# Side-chain recognition between a minibinder and the helicase DHH1

The target is the C-terminal helicase domain of DHH1, an ATP-dependent RNA helicase from Encephalitozoon cuniculi.

Target sequence: GVKQFYTYVKPSEKLLCLKSLLLRLSINQCVIFCNSIKTVELLAMKITEMGLPSYFIHSKMAQEDRNIVFHNFLKGKCKILVATDLITRGVDAPNTNYVINFDISKSPESYLHRIGRAGRFGAPGVAISLVTTEEKEMLMDIEAKLGKEISPLSDKGLSRLH

Starting minibinder, 77 residues: SLEFDLFEYVKYKFKFALAILSGIIEEKDFKKTMEIVKSAENSEELKEAHEKVTKILSGKEHKRLRKFMAKYFKELD

Folding the sequences together gives this model.
């Protein structure tokens, strides 16, 4: 299984929250999901500006380029990949120990596909969702699909994000 | 919301284009070209970096980079 967490955050504070997470987590490799192509590219740029080189993948890239970027990620040329839901299910990323939903998915099914990237080959992974007030109903829909509640992230290290 | 900076965006797209080429070009050329791009601090230096980098890359990689970057450098004007 994948350990699943959420934290409530204002939209304007998502990048700061993400920065705090990226500096505090013991990341081997991480996939960050966003809901739009523009957000994917801008976020990858901002993370790279913070000193954490990151690549991106989305549907407006040629398939050849998507394959090259994903291969480079698997080879460890960067720790962070920012993507839309385009990444095909079942592609192995065995060194990915974190999935972060910068934007909560638009459906419970997409959420399950996203978190399936963490914890491959039996090692437990961690999925963390940044959830705004507007996204709260989707979080509840996901919990209903899972048949269980998703835990809030520990309040000690992240309480300032509330 | 994320703030937009056109210079930083074009610089990032340049670095990303080199990352795509890294599986194709020699590692020392990748490192040399990446350092040239990273050192650019304004739009004029970024255009100069583009010229330097295209002289380092071979013919088809040179053309691929110029094609990819053309629209972004037009936006800087």
């Amino acid at each position: 299984g994948v350990k699943q967490f959420y934290t409530y955050v204002k939209p304007s504070e998502k990048l700061l929250c993400l920065k705090s997470l990226l500096l505090r987590l013991s990341i081997n490799q991480c996939v960050i999901f966003c809901n739009s192509i523009k957000t994917v590219e801008l976020l990858a740029m901002k993370i790279t500006e913070m000193g954490l080189p990151s690549y991106f993948i989305h549907s407006k890239m040629a398939q050849e380029d998507r394959n090259i970027v994903f291969h480079n990620f698997l080879k460890g040329k960067c720790k962070i990949l920012v993507a839309t839901d385009l990444i095909t299910r079942g592609v192995d990323a065995p060194n990915t120990n974190y999935v972060i939903n910068f934007d909560i998915s638009k459906s419970p099914e997409s959420y399950l596909h996203r978190i399936g990237r963490a914890g491959r080959f039996g090692a437990p992974g961690v999925a963390i969702s940044l959830v705004t007030t507007e996204e709260k109903e989707m979080l509840m829909d996901i919990e209903a699909k899972l048949g269980k509640e998703i835990s809030p992230l520990s309040d000690k290290g992240l309480s300032r994000l509330h | 919301s994320l703030e937009f900076d056109l210079f930083e965006y074009v610089k990032y797209k340049f670095k990303f284009a080199l990352a795509i080429l890294s599986g194709i070009i020699e590692e020392k050329d990748f490192k040399k070209t990446m350092e040239i791009v990273k050192s650019a601090e304004n739009s004029e230096e970024l255009k100069e970096a583009h010229e330097k980098v295209t002289k380092i890359l071979s013919g088809k990689e040179h053309k691929r980079l110029r094609k990819f970057m053309a629209k972004y450098f037009k936006e800087l004007d």

The target's site has a largely nonpolar middle, where Leu42 and Met45 on a helix adjoin Tyr55 and Phe56 on a strand. It also includes the acidic Glu41, Glu64 and Asp65. The binder meets this surface with its N-terminal loop and helices 1 and 4.

All structures and outcomes here are computed predictions, not experimental measurements. Each candidate is made from the current lead, initially the starting design, and compared with it.

## E8Q/R64D

Binder Glu8, in helix 1, lies near the like-charged target Glu49, while binder Arg64, in helix 4, forms salt bridges with target Glu64 and Asp65. Changing them to glutamine and aspartate, respectively, is predicted to destabilize the complex, and neither edit is kept. No reliable binding geometry emerges. Placing an acid beside two acids plausibly outweighs any relief at position 8, though the edits are not tested separately.

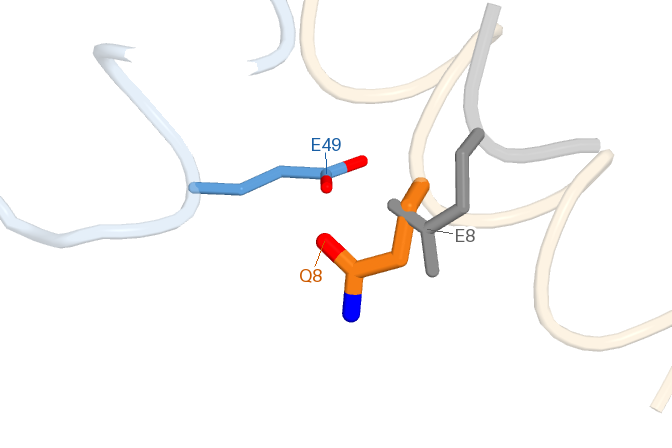
E8Q is shown near target Glu49, with the old side chain gray, the new one orange and the target residue blue. Only one of the repeated predictions is pictured each time, with dashes for its possible hydrogen bonds; the text follows the consensus of the predictions, so the two can differ.

## I20K

Ile20, in binder helix 1, rests against target Asp65. Lysine here is predicted to destabilize the complex, so isoleucine stays. The candidate cannot be placed on the target with confidence. Despite the nearby acid, the position may depend on isoleucine's particular nonpolar shape.

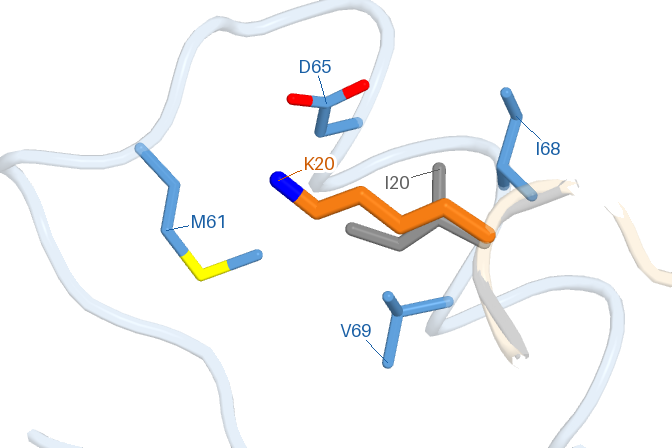
I20K is laid onto the earlier design's pose, beside target Met61, Asp65, Ile68 and Val69.

## L21Y

Leu21, next along the binder helix, makes no lasting contact with the target. Tyrosine is predicted to stabilize the complex greatly, and this candidate becomes the current lead. Tyr21 hydrogen-bonds to target Asp65 and lies against Ile68, probably because its longer, hydroxyl-tipped side chain spans a gap that leucine cannot.

Shifts elsewhere may contribute. Binder Phe4 and Tyr9 gain packing against target Lys38, and binder Glu8 is no longer close to target Glu49, although binder Phe16 and Ala19 lose some packing.

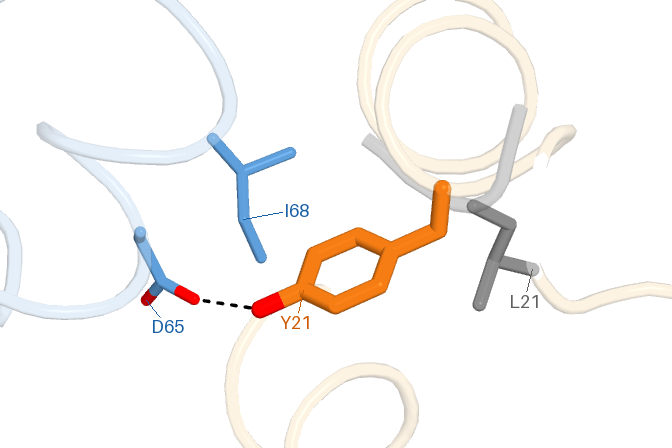
L21Y is shown with target Asp65 and Ile68.

## Y9F

In helix 1, binder Tyr9 contacts target Lys38, Glu41, Leu42 and Met45, and hydrogen-bonds to Glu41. Phenylalanine leaves predicted stability about the same, and tyrosine is retained. The hydrogen bond and the Lys38 contact disappear, suggesting that the remaining ring packing does most of the work.

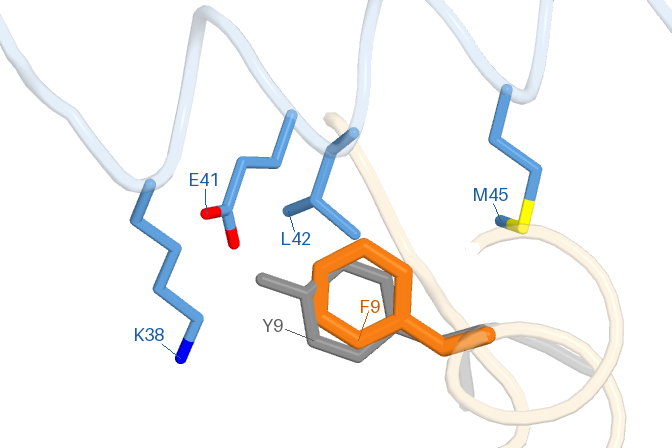
Y9F is shown with target Lys38, Glu41, Leu42 and Met45.

## K71F

Binder Lys71, in helix 4, hydrogen-bonds to the backbone of target Lys60. Phenylalanine makes no clear difference to predicted stability and is not adopted. Its ring only grazes Lys60, so the lost bond seems to contribute little.

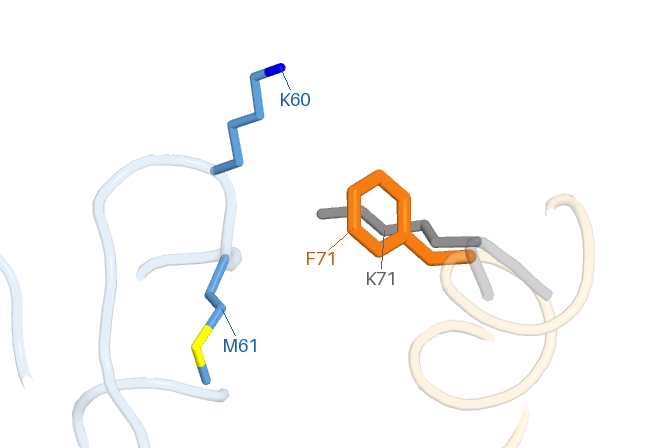
K71F appears beside target Lys60 and Met61.

## F4Y

Phe4, in the binder's N-terminal loop, lies against target Lys38 and Leu42. Tyrosine is predicted to stabilize the complex, and the edit is carried forward. The ring keeps both contacts and adds a hydrogen bond to Lys38. The likely benefit is a polar interaction gained without sacrificing packing.

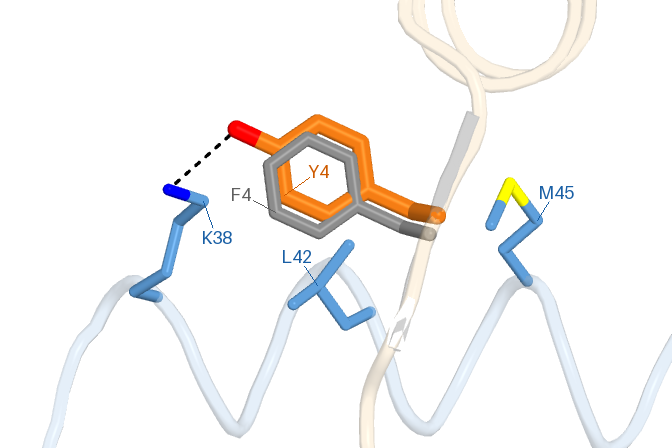
F4Y is shown with target Lys38, Leu42 and Met45.

## F16V

Binder Phe16, in helix 1, meets the target's aromatic pair, Tyr55 and Phe56. An edit to valine is predicted to destabilize the complex severely and is set aside. Val16 reaches only Tyr55, probably being too short to cover both residues.

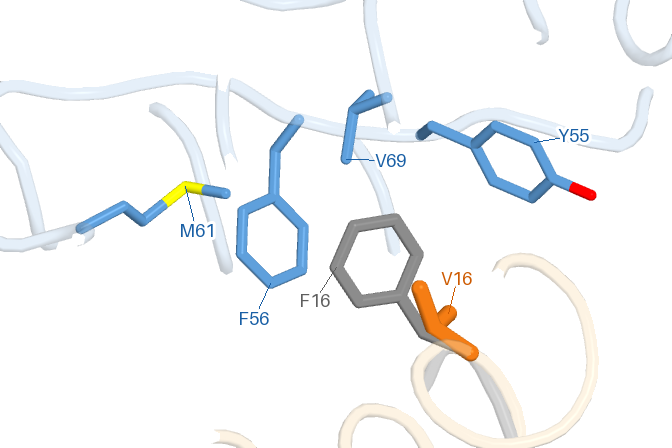
F16V is shown among target Tyr55, Phe56, Met61 and Val69.

## F16K

Lysine now replaces binder Phe16 opposite target Tyr55 and Phe56. A large destabilization is predicted, and the current lead stands. Lys16 touches Tyr55 and hydrogen-bonds to the backbone of target Ser54, but it misses Phe56, and binder Ile20 loses its contact with Tyr55. A flexible chain with a polar bond apparently cannot replace a broad ring.

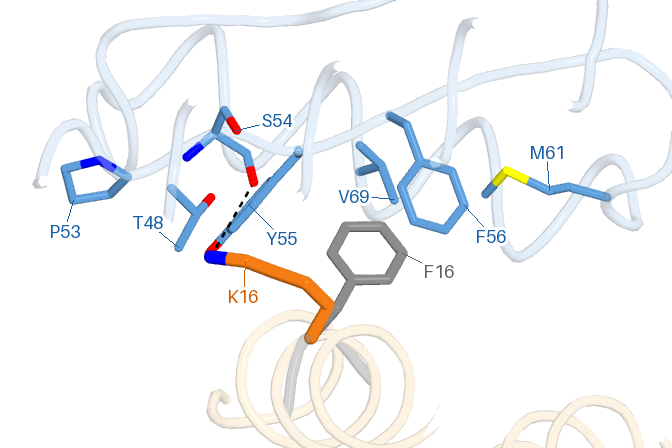
F16K appears with nearby target residues, including Ser54, Tyr55 and Phe56.

## E3D

The binder's loop residue Glu3 makes a backbone hydrogen bond to target Lys46. Shortening it to aspartate is predicted to be roughly neutral, and glutamate stays. The bond persists, as expected for an interaction made through the main chain.

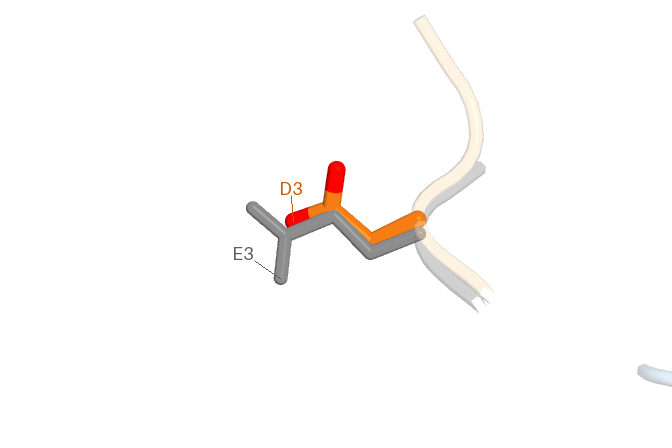
E3D is shown with no target residue close enough to draw.

## F16G

Glycine removes the side chain with which binder Phe16 contacts target Tyr55 and Phe56. The edit is predicted to destabilize the complex sharply and is dropped. No dependable bound arrangement is found. Loss of the ring is the likely cause, perhaps compounded by glycine's tendency to loosen helices.

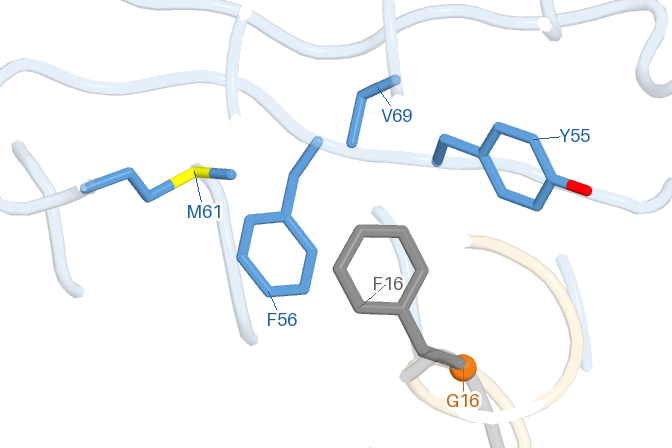
F16G is shown with target Tyr55, Phe56, Met61 and Val69.

## Y12F/F16K

Binder Tyr12, in helix 1, sits against target Ala44, Met45, Thr48 and Phe56 and hydrogen-bonds to the Ser54 backbone. It becomes phenylalanine, while binder Phe16, against target Tyr55 and Phe56, becomes lysine. The pair is predicted to destabilize the complex and is not kept.

Phe12 retains the packing without the hydrogen bond, and Lys16 again misses Phe56, the probable source of harm. The penalty is milder than for F16K alone, hinting that Y12F offsets part of it.

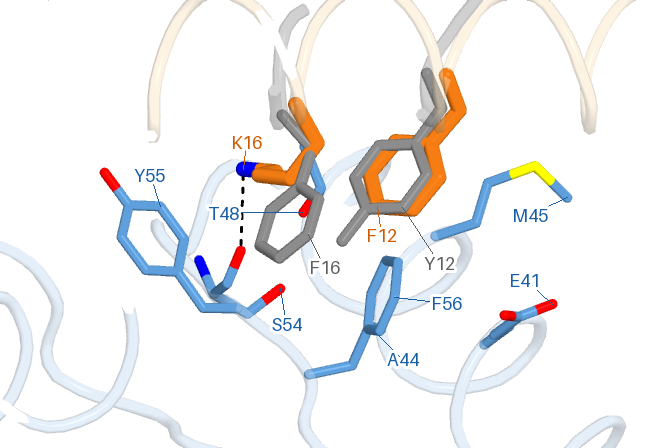
Y12F/F16K appears with target residues including Met45, Ser54, Tyr55 and Phe56.

## S22Q

Binder Ser22, in helix 1, only brushes target Lys77 in the current lead. With glutamine, predicted stability is essentially unchanged, and serine remains. Gln22 finds no consistent partner, so little seems to be gained or lost.

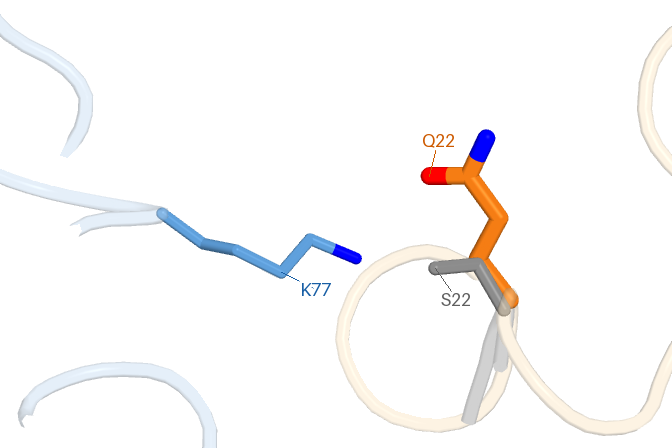
S22Q is shown near target Lys77.

## A19T

Ala19, in binder helix 1, makes marginal contact with target Tyr55. Threonine is predicted neither to stabilize nor to destabilize the complex appreciably, and it is not adopted. Thr19 does settle against Tyr55, but this added packing alone appears insufficient to matter.

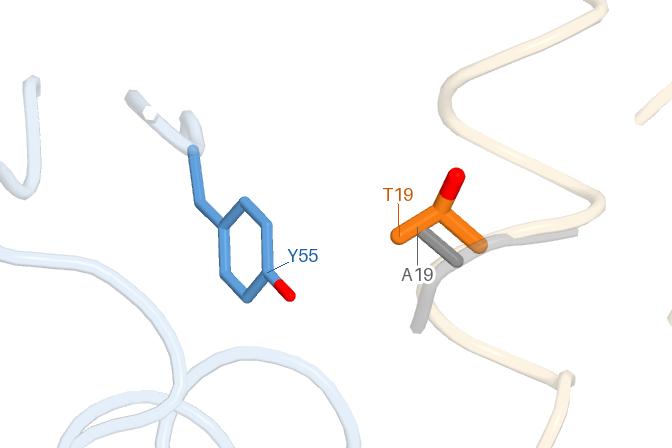
A19T is shown beside target Tyr55.

## I20L

In the current lead, binder Ile20 nestles against target Tyr55, Ile68 and Val69, with a backbone hydrogen bond to Asn72. Its isomer leucine is predicted to destabilize the complex, so isoleucine is retained. Leu20 keeps all the same partners, leaving the result unexplained by contacts. A closer fit of isoleucine's branching is one possibility.

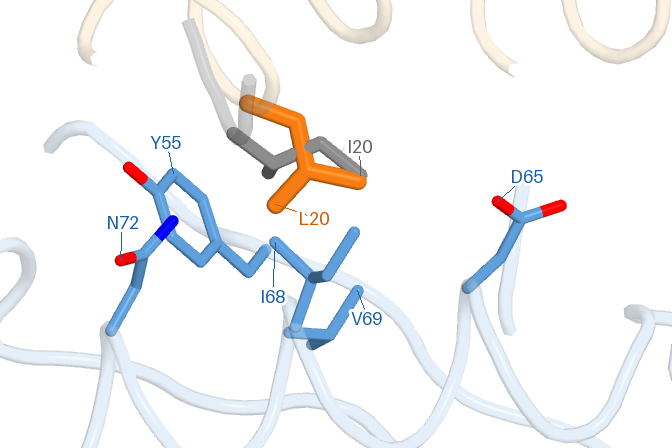
I20L appears among target Tyr55, Asp65, Ile68, Val69 and Asn72.

## Y12F/A19D

Phenylalanine replaces binder Tyr12, which contacts target Ala44, Met45, Thr48, Phe56 and the Ser54 backbone. Aspartate replaces binder Ala19, which skims target Tyr55. Together they are predicted to stabilize the complex, and both enter the current lead.

Phe12 keeps its packing but loses the bond to Ser54. Asp19 lies against Tyr55 and hydrogen-bonds to it, while its backbone bonds to target Lys77. These new bonds may help, as may removing a hydroxyl from largely nonpolar surroundings, but the credit cannot be divided.

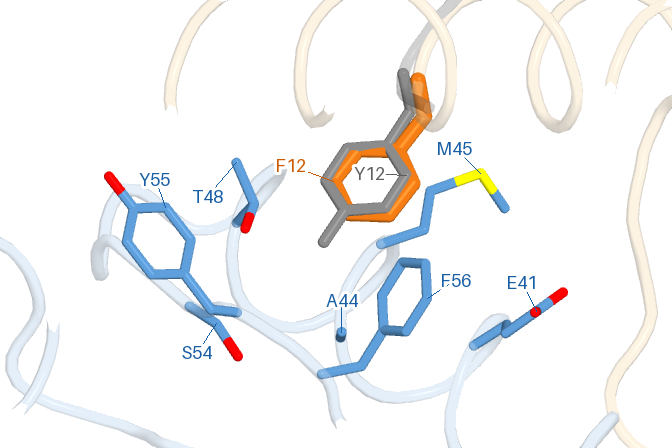
Y12F is shown with target residues including Ala44, Met45, Thr48, Ser54 and Phe56.

## F68L

Binder Phe68, in helix 4, leans on target Met61 and Asp65. Leucine is predicted to stabilize the complex and is carried forward. Leu68 contacts only Asp65, while binder Phe16 regains contact with target Met61. The smaller side chain may give Met61 room to settle against that ring.

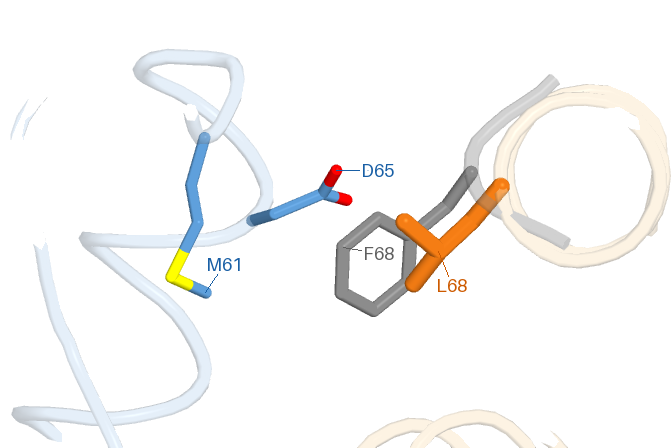
F68L appears beside target Met61 and Asp65.

## F16Y

Binder Phe16 now touches target Tyr55, Phe56, Met61 and Val69. Tyrosine gives about the same predicted stability, and phenylalanine stays. Tyr16 keeps both aromatic partners and hydrogen-bonds to the Phe56 backbone, but loses Met61 and Val69, while binder Asp19 loses its packing against Tyr55. These changes plausibly cancel, with the ring preserving what matters most.

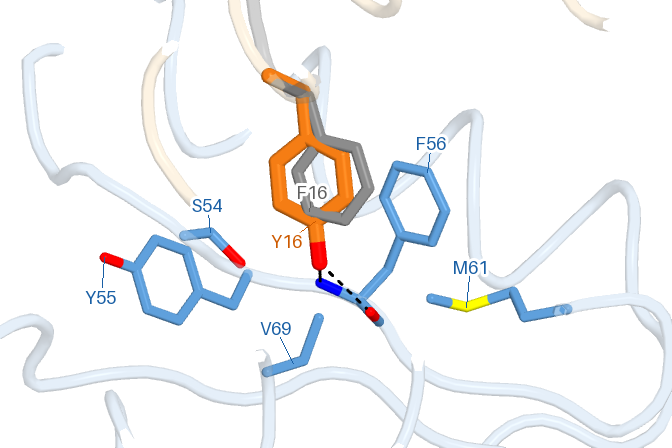
F16Y is shown with target Ser54, Tyr55, Phe56, Met61 and Val69.

## Y9E/Y21S

Binder Tyr9, against target Lys38, Glu41, Leu42 and Met45, becomes glutamate. Binder Tyr21, which engages target Asp65 and Ile68, becomes serine. The combination is predicted to destabilize the complex, and the current lead stands.

Glu9 retains only Met45, and Ser21 has no stable partner. The binder's N-terminal loop also loses contact with target Leu43 and Lys46. Either missing ring could be responsible, and target Glu41 may repel the new acid.

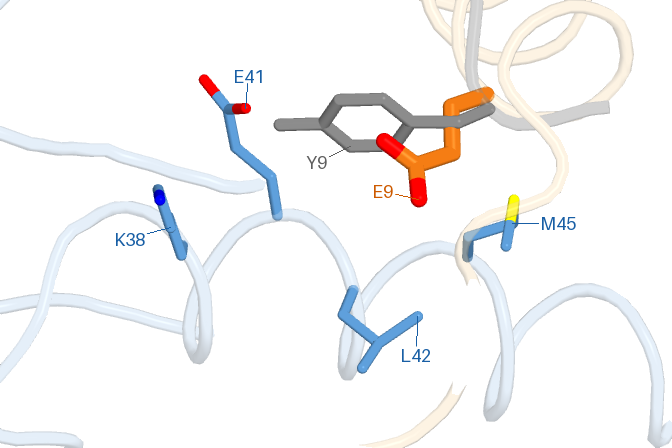
Y9E is shown with target Lys38, Glu41, Leu42 and Met45.

## The resulting design: F4Y/Y12F/A19D/L21Y/F68L

The best design of the series is the candidate that introduces F68L. Its combined edits are predicted to stabilize the complex greatly relative to the start, and its interface is modelled with confidence.

Final sequence: SLEYDLFEYVKFKFKFALDIYSGIIEEKDFKKTMEIVKSAENSEELKEAHEKVTKILSGKEHKRLRKLMAKYFKELD

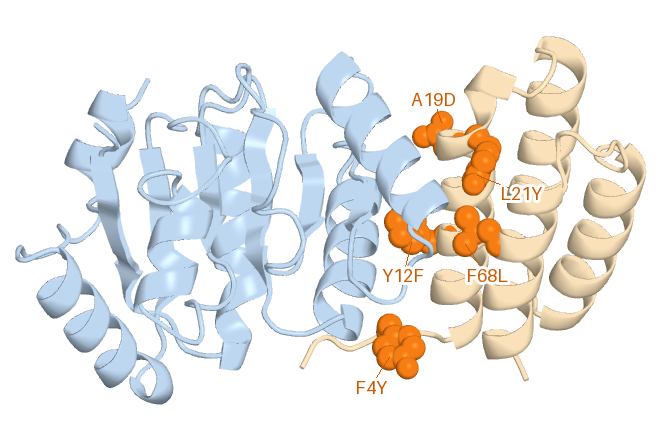
The whole final complex is shown with the target pale blue, the binder pale orange and side chains that differ from the start as orange spheres.

## What this target wants from a binder

The predictions favor an interface carried by aromatic side chains along binder helix 1. Position 16 needs phenylalanine or tyrosine against target Tyr55 and Phe56. Tyrosine at binder position 21, reaching target Asp65 and Ile68, brings the largest predicted gain. Rings at binder positions 9 and 12 cover the surface around target Met45, and their hydroxyls appear dispensable. Binder position 20 prefers isoleucine.

Around this core, the predictions favor a binder with tyrosine at position 4 to bond with target Lys38, leucine at position 68, and aspartate at position 19 in combination with phenylalanine at position 12. Binder Arg64 is probably worth keeping opposite target Glu64. Binder positions 3, 22 and 71 are indifferent to the edits tried.

The predictions weigh most heavily against small or charged replacements for binder Phe16. They also disfavor lysine or leucine at position 20, removing the rings at positions 9 and 21 together and, less certainly, an acid at position 64. Against this surface, an added hydrogen bond appears to help only when the packing around it is largely preserved.